Nanobody variants against Mycoplasma ribosomal protein bS16

A glutamate on a helix, directly beside a hydrophobic valine, marks this site on the Mycoplasma small ribosomal subunit protein bS16. The binder is a 124-residue nanobody. All structures here are modeled, and all effects on binding are computed estimates that no experiment has tested.

Target sequence: MVRIRLKKMGKKHYPIYRIVAMDARRSRDSAELGNLGFYIPRRDHFQLNVEMYQEFISKGAQPTKNLLSLIKAQVKLSHK

Starting binder sequence: AVQLQASGGGFVQPGGSLRLSCAASGFPISTGLLGWFRQAPGKEREFVSYIFVSIDLIYYADSVKGRFTISRDNSKNTVYLQMNSLRAEDTATYYCAKLQWLGSYISESDVSYWGQGTQVTVSS

Numbering runs sequentially along each chain and follows no antibody scheme. The target's glutamate is E51 and its neighbor is V50. Each variant is compared with the reference, the best design so far, which at first is the starting binder.

Is the variant with W101Y and S104R, both in CDR3, predicted to bind less or more avidly than the reference? More avidly. The smaller ring at 101 keeps target Q47 and N49 but leaves L48. Binder S104 hydrogen-bonds to the backbone of target D44 and F46, whereas R104 forms a salt bridge with D44, hydrogen-bonds to Q74 and lies against L77. Arginine's reach and charge plausibly help, though the mutations are not tested separately. Both are carried forward.

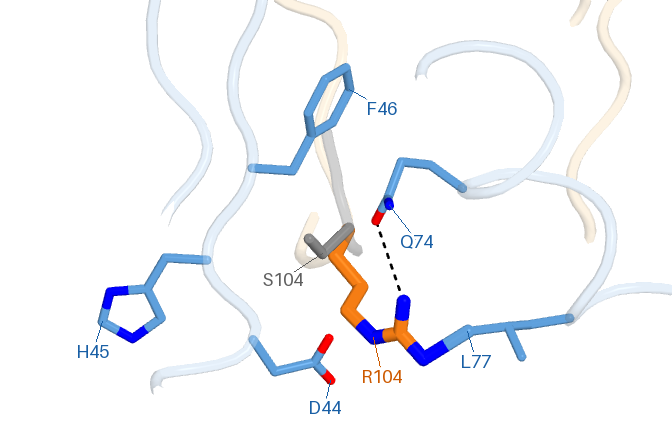
S104R is shown with target D44, F46, Q74 and L77, with the old side chain gray, the new one orange and target residues blue. Throughout, dashed lines are the polar contacts of just the one model drawn; the text goes by what most predictions agree on, which may be fewer bonds.

Is the variant with S112E, in CDR3, a weaker or stronger partner for the target? Far weaker, the prediction says. Binder S112 hydrogen-bonds to target E51, and the mutation puts a negative charge beside that carboxylate, so repulsion is the likely cause. Binder Q100 also loses its packing against E51, although binder T31 gains contact with target Q54. The serine stays.

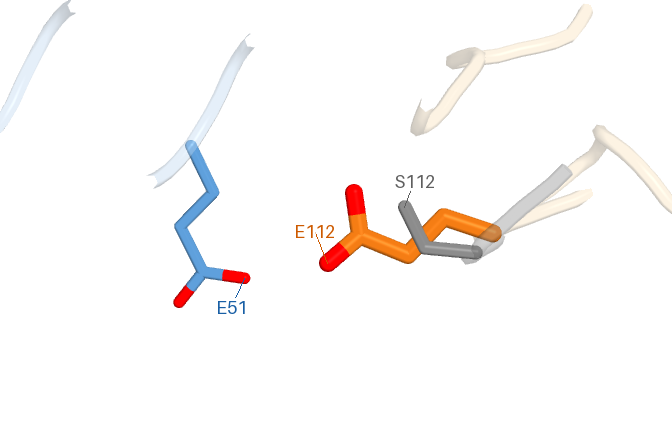
S112E is shown beside target E51.

After F52W, in CDR2, is the binder expected to attach better than before? Yes, it is. Binder F52 rests on target V50 and Y53, and the larger indole keeps both while reaching L48 and I71, apparently filling this hydrophobic patch more completely. Binder Y59 and K65 also gain hydrogen bonds to target H79. W52 joins the reference.

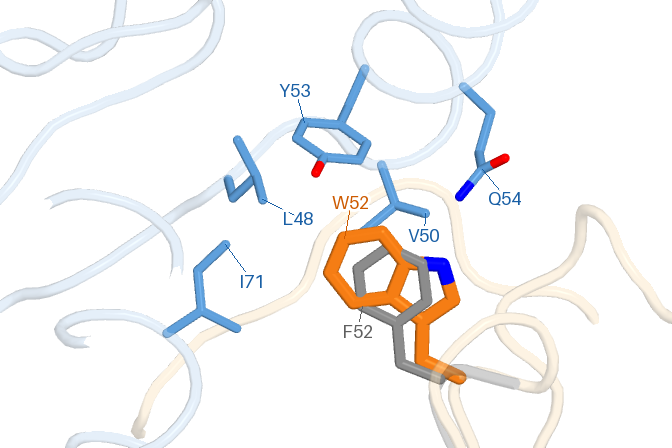
F52W is shown among target L48, V50, Y53, Q54 and I71.

Does Y59F in CDR2 with L102T in CDR3 count as a gain, a loss or neutral for predicted binding? A large loss. F59 still lies against target S78 and H79, but hydrogen bonds to H79 from binder positions 58, 59 and 65 disappear. T102 keeps the backbone pairing with target L48, yet touches V50 where leucine touches F46. Either change could be responsible, and neither is kept.

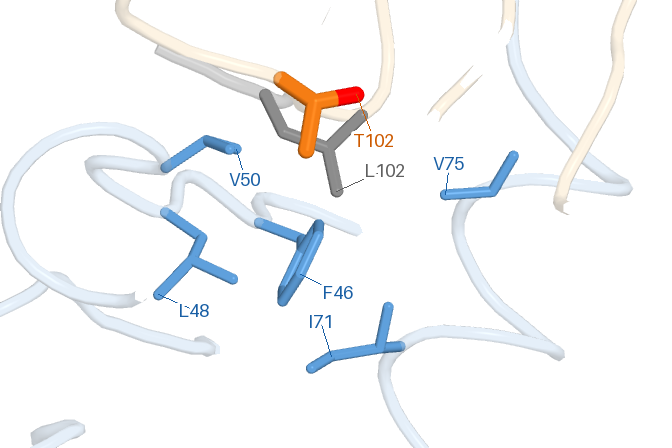
L102T is shown with target F46, L48, V50, I71 and V75.

Suppose L33W in CDR1 and I58H in CDR2 are present: is the nanobody predicted to be a poorer binder? Yes, a far poorer one. In the reference, binder L33 sits against target V50 and the backbone of binder I58 hydrogen-bonds to target H79. The variant cannot be placed reliably on the target, so its contacts offer no explanation. The reference stands.

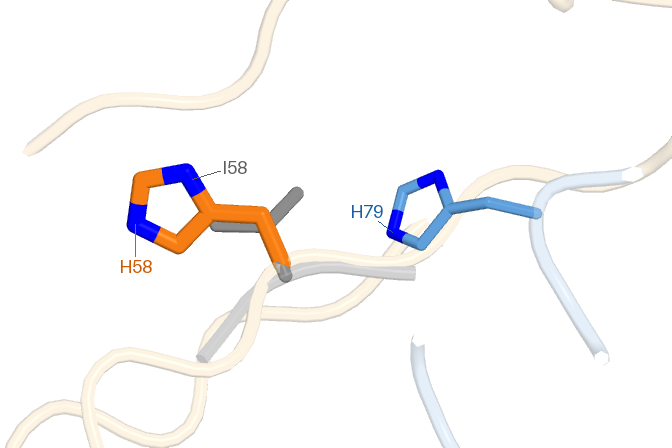
I58H is shown near target H79, with the variant laid onto the earlier design's pose.

Where does the variant with L99R and L102I, both in CDR3, stand in predicted binding? Far behind the reference. Position 99 only grazes target E51 with either side chain. I102 keeps the backbone pairing with target L48 but trades F46 for packing against L48, V50 and V75, and binder Y59 loses its hydrogen bond to target H79. Isoleucine, like threonine, branches at the beta carbon, which may suit 102 poorly, though neither is tested alone. Both mutations are dropped.

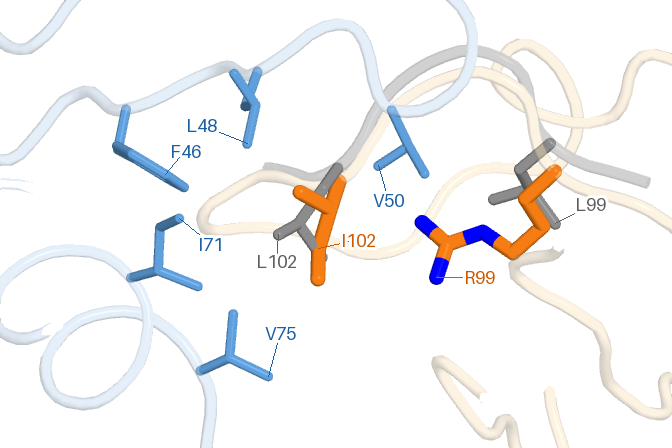
L102I and L99R are shown with target F46, L48, V50, I71 and V75.

Does the variant with W52L in CDR2 and Q100K in CDR3 bind less or more avidly in the model? Much less avidly. K100 does what glutamine does, pairing with the backbone of target V50 and lying against E51. L52, however, merely brushes target V50 and gives up L48, Y53 and I71. The missing indole is the likelier cause, and the reference is unchanged.

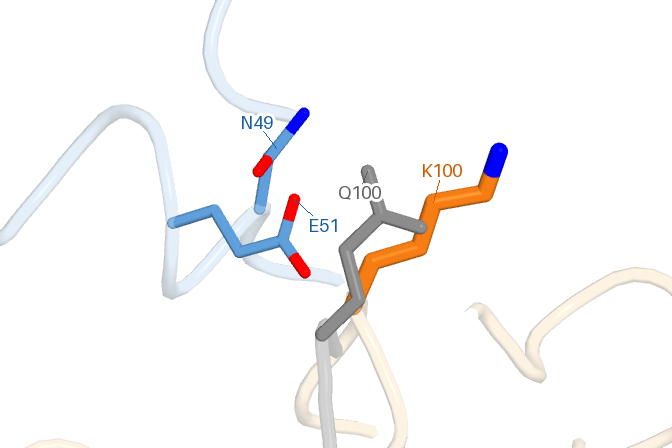
Q100K is shown with target N49 and E51.

Is the variant with L33F in CDR1 and S112G in CDR3 a weaker or stronger partner? Neither, by prediction. F33 covers target V50 as leucine does. G112 gives up the hydrogen bond to target E51, and the bonds from binder I58, Y59 and K65 to target H79 also go, while Y59 gains target V75. These bonds seem either dispensable or compensated. Neither mutation is retained.

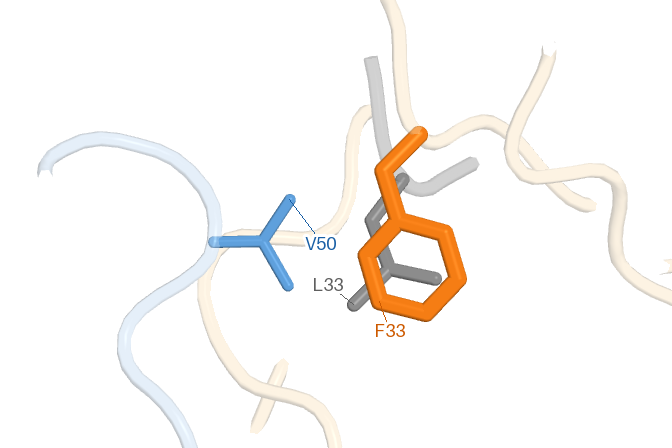
L33F is shown beside target V50.

After Y59V in CDR2 and Y105R in CDR3, is the binder predicted to attach better? Yes, it is. The compact V59 keeps target H79 and exchanges S78 for the hydrophobic V75. R105 skims target S78, where tyrosine has no lasting contact. Binder framework residues F47 and D62 engage target H79 as binder I58 and K65 release it. Binder R104 gains packing on target L77, and binder L102 loses target F46. The benefit may lie in this wider rearrangement, and both mutations are kept.

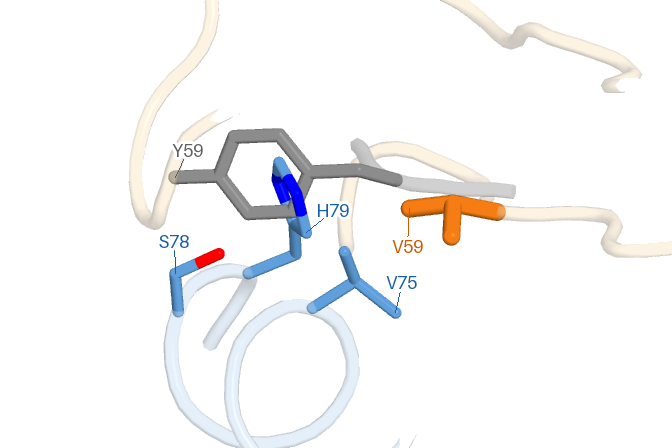
Y59V is shown with target V75, S78 and H79.

Is I55L in CDR2 with G103T in CDR3 a gain, a loss or neutral for computed binding? A gain. I55 has no stable partner, whereas L55 reaches target L68. T103 lies against target Q47, where glycine only grazes F46 and V75. Binder L57 adds target K72, and binder V59 shifts from target H79 to S78. The added packing seems to outweigh a lost bond from binder D62 to H79 and the approach of binder K65 to the like-charged target K80. Both mutations enter the reference.

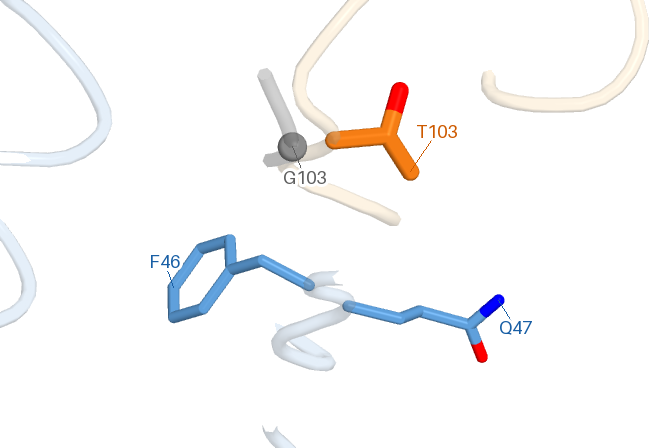
G103T is shown with target F46 and Q47.

Suppose T31K in CDR1 and V59M in CDR2 are present: is a poorer binder expected? No, one about as good as before. K31 stays peripheral, brushing target Q54, as threonine does, and also S58. M59 keeps target S78 and swaps V75 for H79, which looks like an even trade. Neither is carried forward.

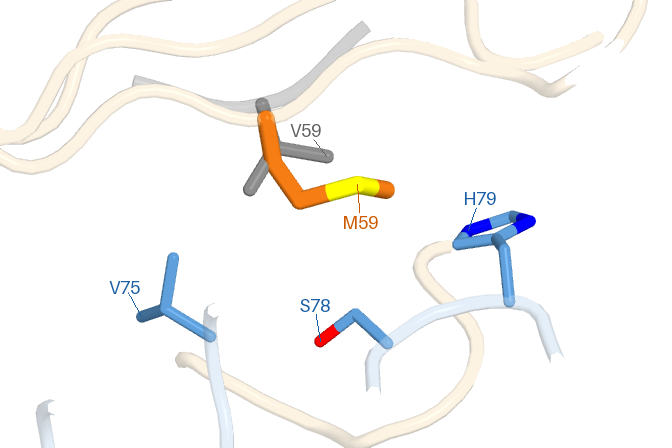
V59M is shown with target V75, S78 and H79.

Where does the variant with L33H, in CDR1, stand in modeled binding? Level with the reference. Histidine rests on target V50 as leucine does, suggesting that this contact tolerates a more polar ring. Binder S54 loses its hydrogen bond to target Q54, while binder T31, T103 and I106 pick up target Q54, S78 and H79, respectively. L33 remains.

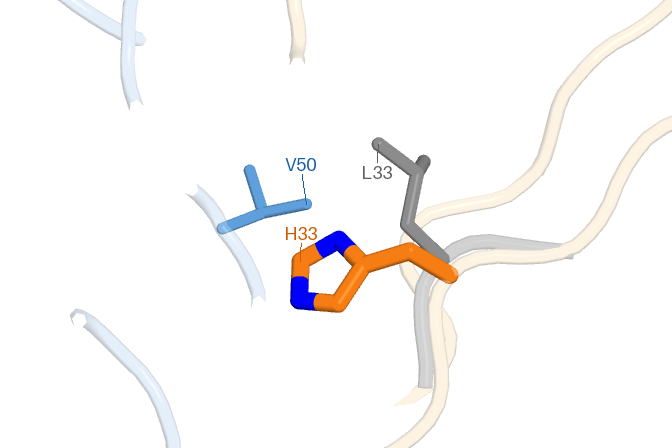
L33H is shown beside target V50.

Is the variant with K98Y and Y101I, both in CDR3, expected to bind less or more avidly? Less avidly. Binder K98 forms a salt bridge with target E51, but Y98 finds no lasting partner. I101 preserves the packing against target Q47 and N49. Binder Q100 gains hydrogen bonds to E51, while binder T103 leaves Q47 and binder R104 loses its bond to target Q74. The lost charge pair is the most plausible cause, and both mutations are set aside.

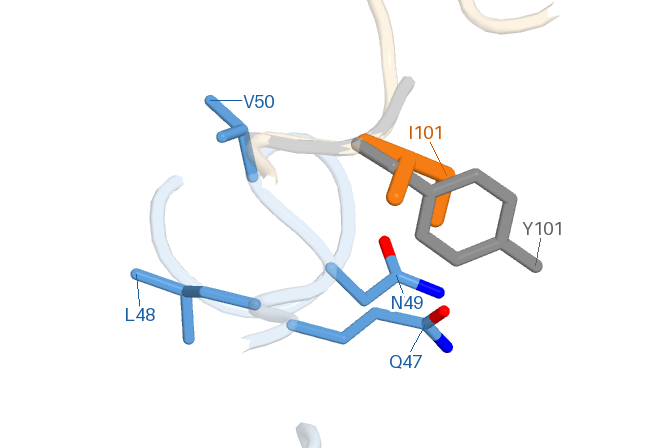
Y101I is shown with target Q47, L48, N49 and V50.

Is the variant with W52A and L57F, both in CDR2, a weaker or stronger partner? Far weaker, as modeled. Alanine loses all of tryptophan's contacts with target L48, V50, Y53 and I71, and the binder shifts on the target. F57 meets target Q74, V75 and S78, where leucine meets K72 and V75. As with W52L, emptying the hydrophobic patch probably does the harm. The reference holds.

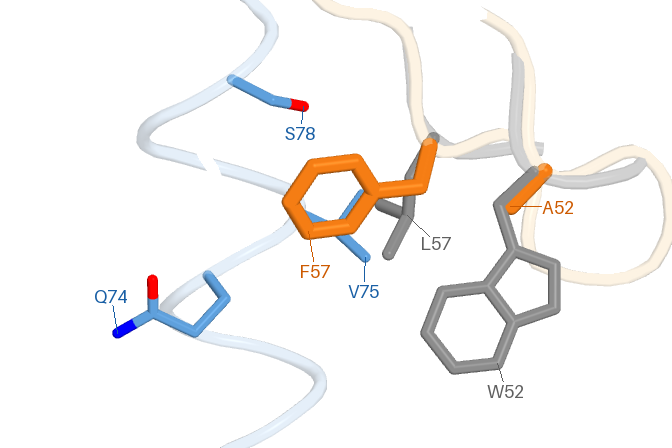
L57F and W52A are shown with target Q74, V75 and S78, with the old binder laid onto the new pose.

After L33F alone, in CDR1, is the binder predicted to attach better? No, about as before. Phenylalanine again takes leucine's place against target V50 and finds no further partner, while binder L57 loses target K72. The added bulk seems to bring nothing, so L33 is retained.

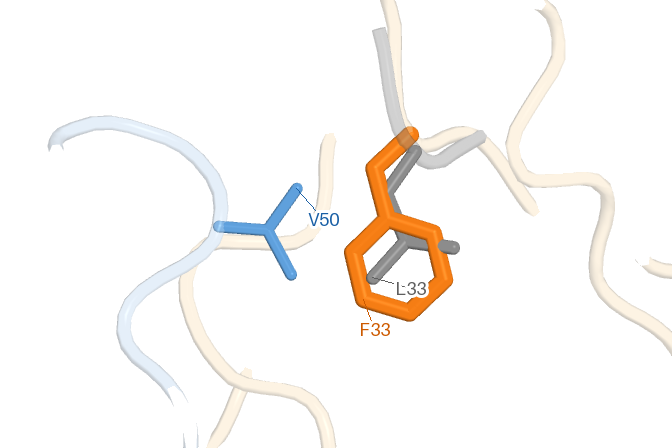
L33F is shown next to target V50.

Are S112G and Y113N, together in CDR3, a gain, a loss or neutral for predicted binding? Neutral. Glycine removes the hydrogen bond to target E51, and position 113 only skims E51 before and after. This suggests that S112E suffers from its added charge more than from the loss of serine. Neither mutation is adopted.

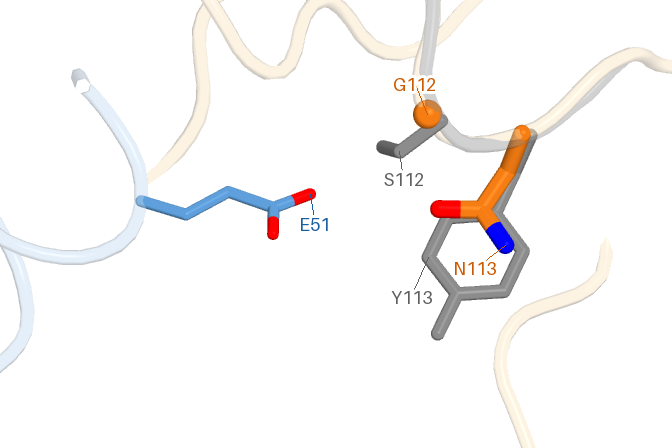
S112G and Y113N are shown with target E51.

Suppose L55I in CDR2 and Y101D in CDR3 are present: does the model give a poorer binder? Yes, a poorer one. Returning to I55 removes the contact with target L68. D101 touches and hydrogen-bonds to target Q47 but no longer covers N49. Binder L57 and V59 also lose target K72 and S78, respectively. Thinner packing in both loops may explain the result, and both mutations are rejected.

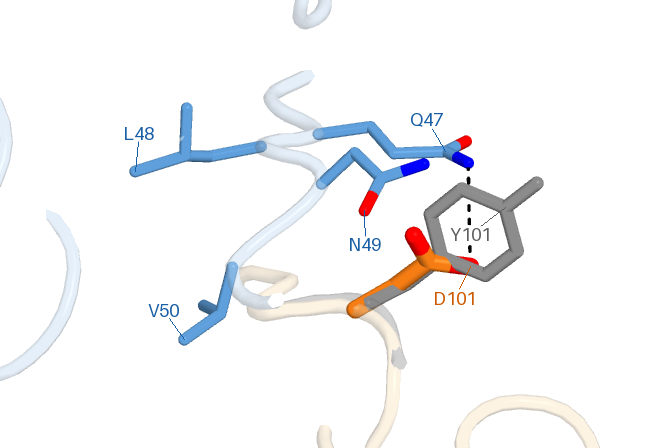
Y101D is shown with target Q47, L48, N49 and V50.

The best design of the series carries F52W, I55L, Y59V, W101Y, G103T, S104R and Y105R. It is predicted to bind far better than the starting binder, and its interface is modeled with confidence.

Final binder sequence: AVQLQASGGGFVQPGGSLRLSCAASGFPISTGLLGWFRQAPGKEREFVSYIWVSLDLIVYADSVKGRFTISRDNSKNTVYLQMNSLRAEDTATYYCAKLQYLTRRISESDVSYWGQGTQVTVSS

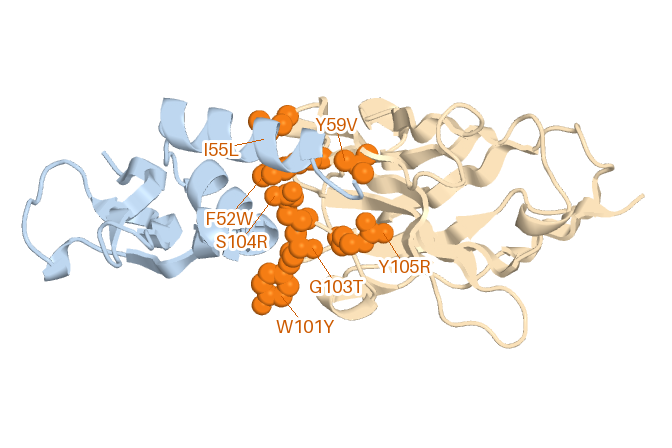
The whole final complex is shown with the target pale blue, the binder pale orange and the side chains that differ from the start as orange spheres.

The predictions favor a large aromatic residue at binder position 52, where tryptophan spans target L48, V50, Y53 and I71. F52W is the only improvement isolated as a single mutation. Nearby, they favor aliphatic side chains, with binder L55, L57 and V59 lying along target L68, K72, V75 and S78.

In CDR3, the favored design pairs the backbones of Q100 and L102 with target V50 and L48, sets L102 against target F46, and covers target Q47 with Y101 and T103. It meets the target's acidic residues with positive charges, binder K98 for E51 and binder R104 for D44. Most of these preferences come from paired mutations and are therefore less certain.

The predictions leave room at binder position 33, where leucine, phenylalanine and histidine fare alike, and at 112, where glycine can replace serine. They argue most clearly against a negative charge at 112, beside target E51, and against shrinking position 52. More tentatively, they disfavor beta-branched residues at 102 and giving up the lysine at 98.